Client: Which surface of the target, bacterial ribosome-binding factor A, does my minibinder cover?
Target sequence: MKASSSRRAVRMGDQIMREVATLLVEEAQDPRLQLVTLSGVRMNANLRIAEIFYTVSGDAEHRRKVQTGLEKASGFLRSHIGRRLKLQFTPELRFVFDDFLEDVVYGKSNSND
Starting binder: QPLETKFQAARRAAEQRGSGELIALVDEILAILAARPKVSSVADVVAWNDAFREGLRELRRVYEAQ

Consultant: It covers a stretch of strand around the target's Thr37, Ser39 and Thr55, a helix bearing Arg18, and the helix around Phe100, mostly using its own first and third helices. All structures and binding outcomes here are computed, with nothing measured.

Client: The first round changes binder Phe7 to Tyr and Leu56 to Lys. Phe7 rests on target Leu101, and Leu56 on Ser39 and Phe100. I only have budget for improvements. Does this qualify?

Consultant: It doesn't; predicted binding goes down. The variant has no reliable placement on the target. Adding polarity at these greasy contacts may be costly, but either substitution could be responsible.

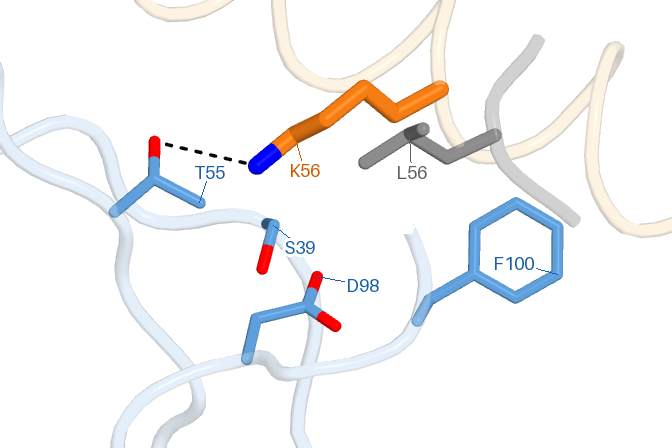
Leu56 to Lys near target Ser39, Asp98 and Phe100, with the old side chain gray, the new one orange and target residues blue. These views use one predicted model apiece and draw its polar contacts as dashes; the description keeps to bonds found in a majority of the models.

Client: Is the variant with binder Val45 to Ala and Tyr63 to Phe predicted to bind better or worse? Val45 has no steady contact, while Tyr63 lies against target Phe100 and Val104 and hydrogen-bonds to the Asp103 backbone.

Consultant: Neither; it is predicted to be about the same, so the starting design stays. Ala45 touches target Val25, and Phe63 packs against Phe100, Asp103 and Val104 without the hydrogen bond. The ring may matter more than its hydroxyl.

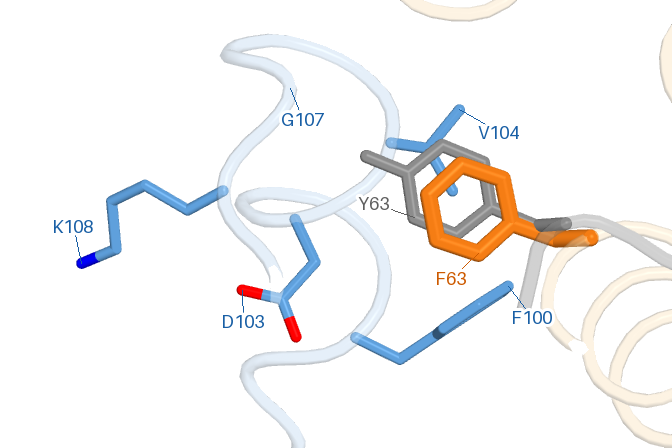
Tyr63 to Phe beside target Phe100, Asp103 and Val104.

Client: What's the verdict on binder Phe7 to Ile with Ala13 to Trp? Phe7 contacts target Leu101, and Ala13 only grazes Val104 and Val105.

Consultant: Indifferent: no real predicted change, and neither is kept. The variant's position on the target is uncertain, so contacts can't explain the result.

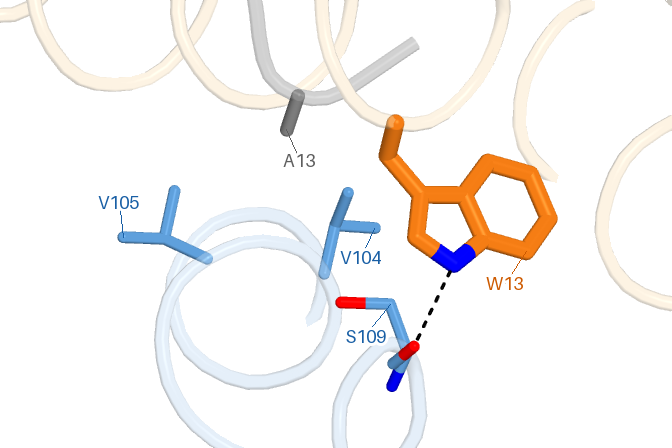
Ala13 to Trp near target Val104 and Val105.

Client: Binder Leu56, in the third helix, sits against target Ser39 and Phe100. If I change just Leu56 to Met, does predicted binding go down?

Consultant: No, predicted binding rises sharply, making this the best design so far. Met56 itself packs only against Ser39, but binder Ala13 now meets target Val104, Val46 meets Ala21, and Asn49 hydrogen-bonds to the Leu38 backbone. The flexible, unbranched side chain probably lets the whole binder settle better.

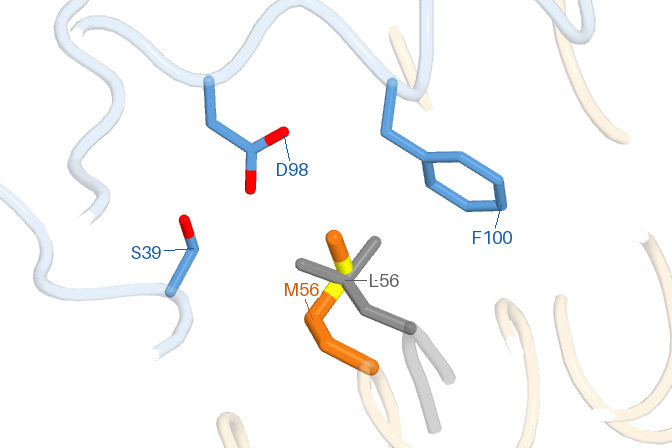
Leu56 to Met among target Ser39, Asp98 and Phe100.

Client: With Met56 in place, binder Leu3 in the first helix touches target Thr37 and Thr55. Is Leu3 to Phe expected to make the binder less sticky?

Consultant: Yes, much less sticky in the prediction. Phe3 adds contacts with target Val56 and Ser57, but binder Arg53 leaves target Leu38, and binder Arg57 loses its salt bridge to Asp14. The bulky ring may shift the binder off its seat.

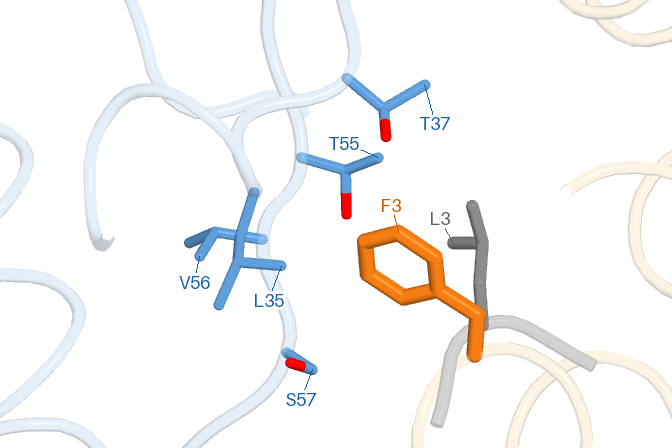
Leu3 to Phe by target Thr37, Thr55, Val56 and Ser57.

Client: Does binder Lys6 to Arg with Met56 to His impair modelled binding? Lys6 hydrogen-bonds to target Thr55, leans on Leu101 and forms a salt bridge with Glu102; Met56 touches Ser39.

Consultant: Yes, predicted binding is impaired. Arg6 keeps the same partners, and His56 touches Ser39 and Phe100. Some contacts appear elsewhere, but binder Leu3 and Arg36 lose target Thr37, and Arg53 loses Leu38. This round alone can't separate the substitutions.

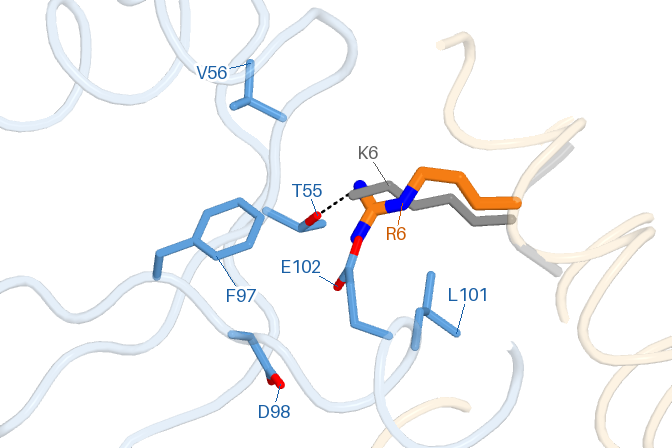
Lys6 to Arg near target Thr55, Leu101 and Glu102.

Client: Then take binder Met56 to His alone, again replacing the side chain against target Ser39. Does that qualify for my budget?

Consultant: It doesn't; computed binding falls. His56 reaches Phe100 too, and binder Phe52 gains target Thr55, but binder Ala13, Arg36 and Arg53 lose target Val104, Thr37 and Leu38 respectively. A rigid, polar ring seems to fit less well than methionine, which could also account for the previous round.

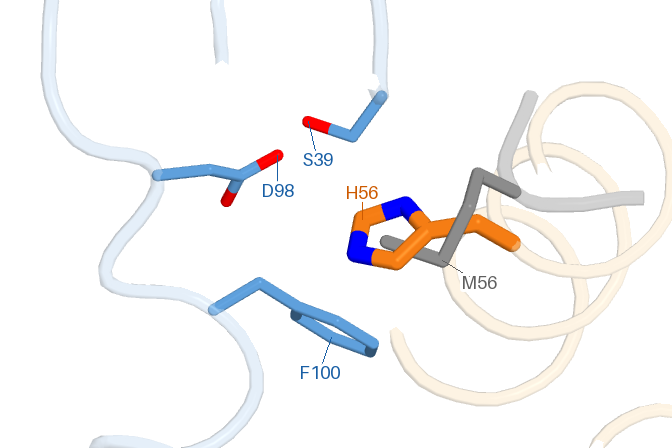
Met56 to His beside target Ser39, Asp98 and Phe100.

Client: Arg36, in a binder loop, hydrogen-bonds to target Thr37. Is the Arg36 to Tyr variant predicted to bind better or worse than the best design so far?

Consultant: Worse, by prediction. Tyr36 finds no lasting partner, and binder Arg53 slips off target Leu38. Arginine's long, flexible side chain probably reaches the threonine hydroxyl where tyrosine cannot.

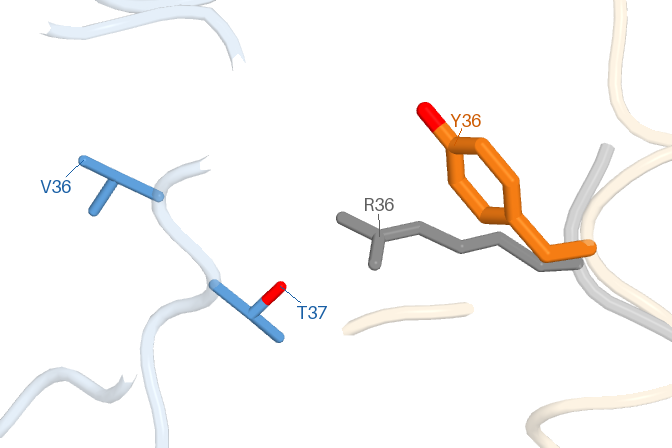
Arg36 to Tyr near target Val36 and Thr37.

Client: What's the verdict on binder Leu3 to Val with Lys6 to Val? Leu3 covers target Thr37 and Thr55, while Lys6 engages Thr55, Leu101 and Glu102.

Consultant: Unfavorable: weaker predicted binding. Val3 moves to target Val56 and Ser57, and Val6 retains only Leu101, giving up the hydrogen bond and salt bridge. Lost reach and charge are plausible causes, as is valine's poor fit in helices, but neither substitution is isolated.

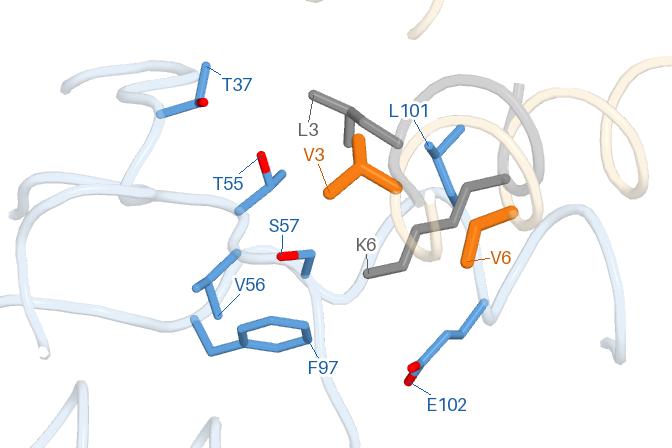
Leu3 to Val and Lys6 to Val near target Thr37, Thr55, Leu101 and Glu102.

Client: Binder Ala14 in the first helix and Gly20 in the second have no steady target contact. If I introduce Ala14 to Leu and Gly20 to Pro, does computed binding go down?

Consultant: No, it is predicted to go up, and both join Met56 in the best design so far. Binder Leu14 and Ala10 now pack against target Val104, although Ala9 and Ala13 lose their contacts on that helix and Tyr63 loses its hydrogen bond. Leucine may cover the greasy valine better. Pro20 stays off the target but could stiffen the binder, so the credit remains unassigned.

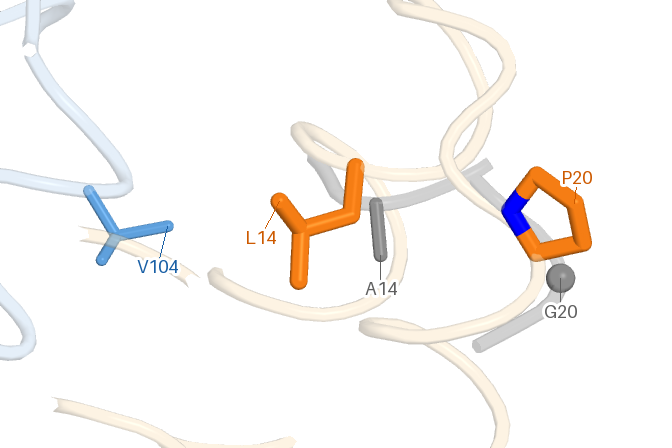
Ala14 to Leu and Gly20 to Pro, with target Val104.

Client: Binder Asp50 packs against target Arg18 and forms a salt bridge with it; Tyr63 covers Phe100 and Val104. With Asp50 to Val and Tyr63 to Ile, is the binder expected to be less sticky?

Consultant: Yes, far less sticky in the prediction. Val50 only brushes Arg18, and Ile63 keeps Phe100 but not Val104. Losing the charge pair, the broad aromatic ring, or both could explain it.

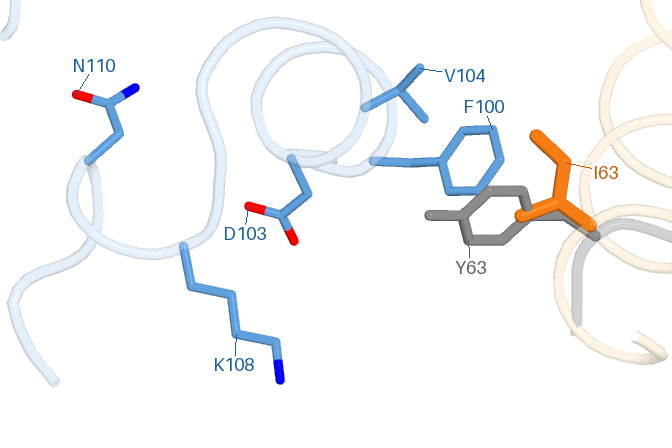
Tyr63 to Ile near target Phe100, Asp103 and Val104.

Client: Does binder Phe52 to Tyr with Ala65 to Met impair predicted binding? Phe52 lies over target Thr37 and Ser39, while Ala65 has no regular contact.

Consultant: Yes, computed binding weakens. Met65 stays clear of the target. Tyr52 adds packing on Leu38 and a hydrogen bond to Thr55, while binder Lys6 loses its own bond to Thr55. The hydroxyl may compete with the lysine, though an indirect effect of Met65 remains possible.

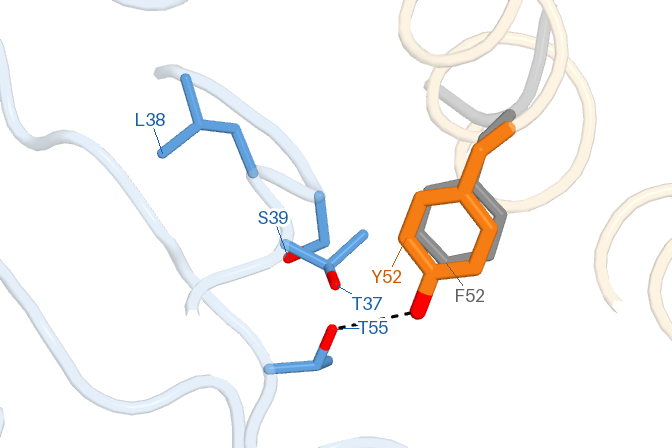
Phe52 to Tyr over target Thr37, Leu38, Ser39 and Thr55.

Client: In the best design so far, binder Met56 only skims target Ser39, Asp98 and Phe100. Does Met56 to His qualify for my budget in this setting?

Consultant: It doesn't; predicted binding drops again. His56 packs against Ser39 and Phe100, yet binder Arg36, Arg53 and Arg57 lose target Thr37, Leu38 and Asp14 respectively. Closer contact at this spot appears to disturb the fit elsewhere.

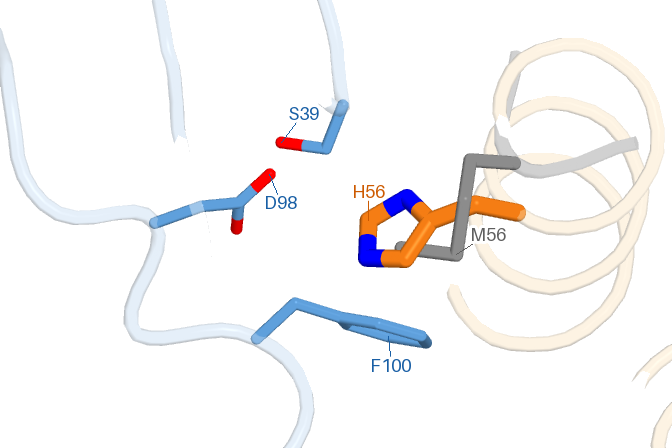
Met56 to His near target Ser39, Asp98 and Phe100.

Client: Binder Arg17 hydrogen-bonds to the backbone of target Val104, and Leu59 rests on Phe100. Is the variant with Arg17 to Asn and Leu59 to Trp expected to bind better or worse?

Consultant: Far worse, as modelled. Asn17 makes no steady contact, while Trp59 spreads across Phe100, Leu101 and Val104. Asparagine is probably too short to reach the backbone, and tryptophan may crowd the patch; either could dominate.

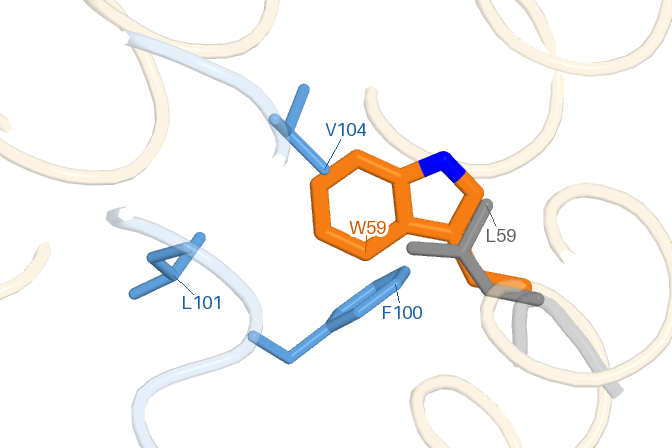
Leu59 to Trp against target Phe100, Leu101 and Val104.

Client: What's the verdict on binder Asp50 to Glu with Arg60 to Val? Asp50 pairs with target Arg18, while Arg60 pairs with Asp98 and lies along Phe100.

Consultant: Indifferent: predicted binding holds, and neither is adopted. Glu50 preserves the Arg18 salt bridge, and Val60 keeps Phe100 without the Asp98 pairing. Binder Arg53 loses its bridge to target Asp14 but also escapes the like charge of Arg18. The Asp98 pairing may be dispensable, or the changes may offset each other.

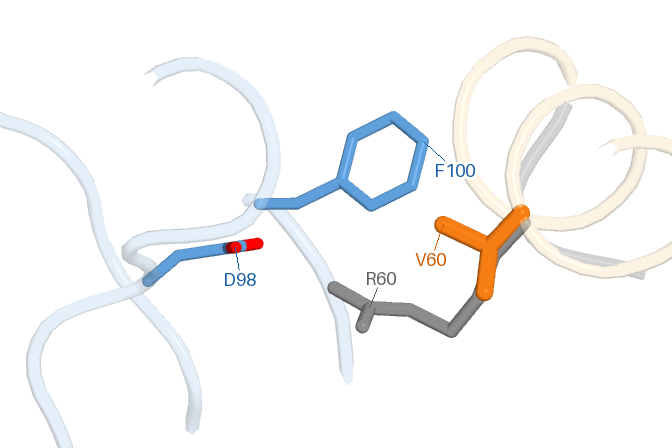
Arg60 to Val beside target Asp98 and Phe100.

Client: Binder Asn49 hydrogen-bonds to the backbone of target Leu38, and Leu59 touches Phe100. If I introduce Asn49 to Tyr and Leu59 to Glu, does modelled binding go down?

Consultant: Yes, predicted binding drops steeply, and no dependable bound arrangement emerges. Tyrosine may be too large for asparagine's place by the strand, and glutamate would put a charge against a hydrophobic ring. Both explanations are inferences.

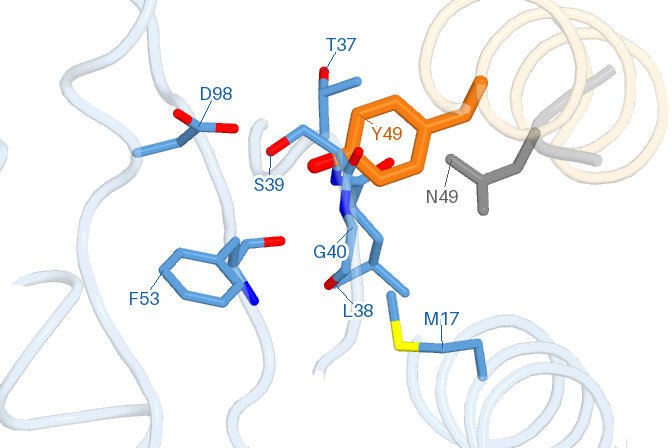
Asn49 to Tyr, with the variant laid onto the earlier design's pose, near target Met17, Thr37, Leu38 and Ser39.

Client: Is binder Leu3 to Gln with Arg17 to Gln expected to make it less sticky? Leu3 packs against target Thr37 and Thr55, and Arg17 bonds to the Val104 backbone.

Consultant: Yes, much less sticky by prediction. Gln3 hydrogen-bonds to both threonines, but binder Lys6 loses Thr55, and Gln17 scarcely reaches Val104. The new bonds may not repay the lost hydrophobic packing, or the missing arginine may be the main cost.

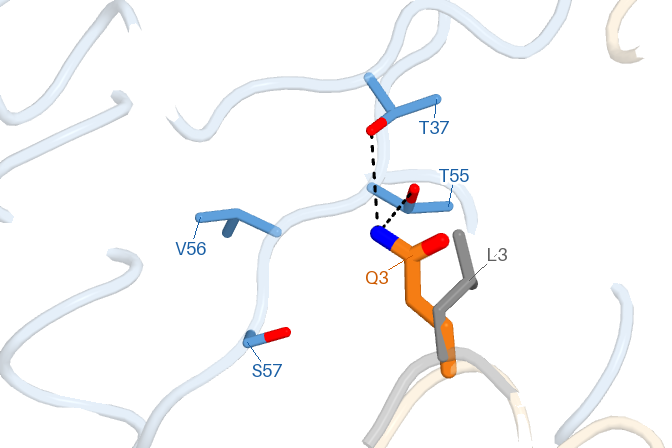
Leu3 to Gln beside target Thr37 and Thr55.

Client: Does binder Pro2 to Thr with Lys6 to Arg impair computed binding? Pro2, in the opening loop, touches target Ser57; Lys6 engages Thr55, Leu101 and Glu102.

Consultant: No, predicted binding improves, and both are kept. Thr2 only grazes Ser57. Arg6 retains the Glu102 salt bridge but now packs against Phe97 and hydrogen-bonds to the Asp98 backbone, while binder Ala13 and Arg17 gain contacts with target Val105. Arginine's broad, charged tip suits this mixed site, but it made no such move alongside His56, so Thr2 or the other changes may enable it.

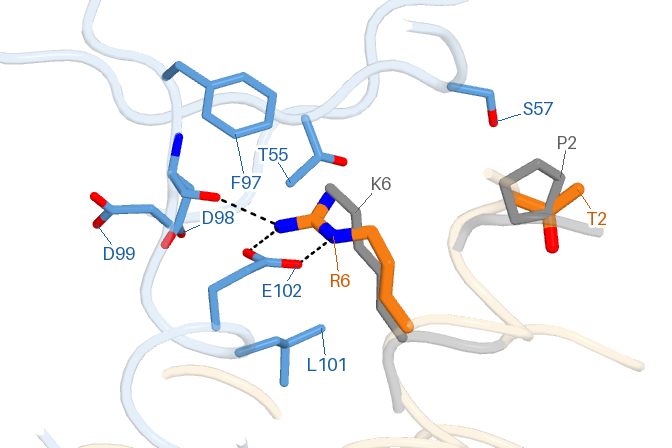
Pro2 to Thr and Lys6 to Arg near target Ser57, Phe97, Asp98 and Glu102.

Client: Which design is best overall?

Consultant: That one, carrying Pro2 to Thr, Lys6 to Arg, Ala14 to Leu, Gly20 to Pro and Leu56 to Met. Its interface is confidently modelled, and it is predicted to bind far better than the start.
Final binder: QTLETRFQAARRALEQRGSPELIALVDEILAILAARPKVSSVADVVAWNDAFREGMRELRRVYEAQ

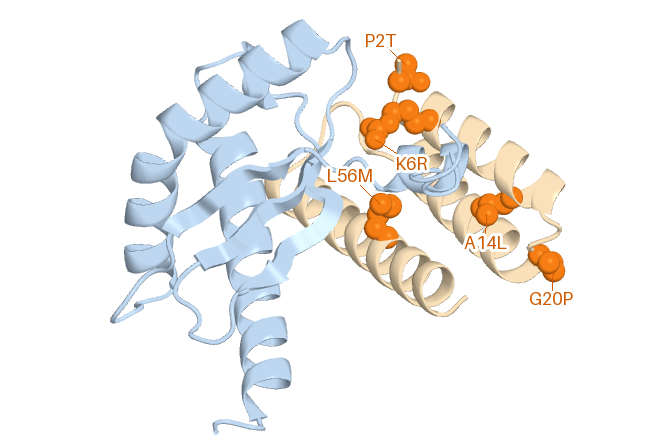
The whole final complex, with the target pale blue, the binder pale orange and side chains that differ from the start as orange spheres.

Client: So what does this target want from a binder?

Consultant: The predictions favor hydrophobic cover over the target's Phe100, Leu101, Val104 and Val105, supplied by binder Phe7, Ala10, Ala13, Leu14, Leu59 and an aromatic ring at 63. Over the target's strands they favor binder Leu3, Trp48 and Phe52, a flexible Met56, and Asn49 bonding to the Leu38 backbone. Binder Val42, Val45 and Val46 cover the target helix around Thr22 and Val25.

Around that packing, they favor long, positive side chains at binder positions 6 and 17, reaching target Glu102 and exposed backbone, and an acid at 50 facing Arg18. Binder Arg53 and Arg57 pair with target Asp14.

The clearest things to avoid are Phe at binder position 3, His at 56 and Tyr at 36, each predicted to be unfavorable alone. Paired substitutions also caution against shortening 17, removing the charge at 50, enlarging 49, or putting bulk or charge at 59. Extra contact at a single residue often comes with weaker predicted binding, so favor side chains that let the rest of the interface stay seated.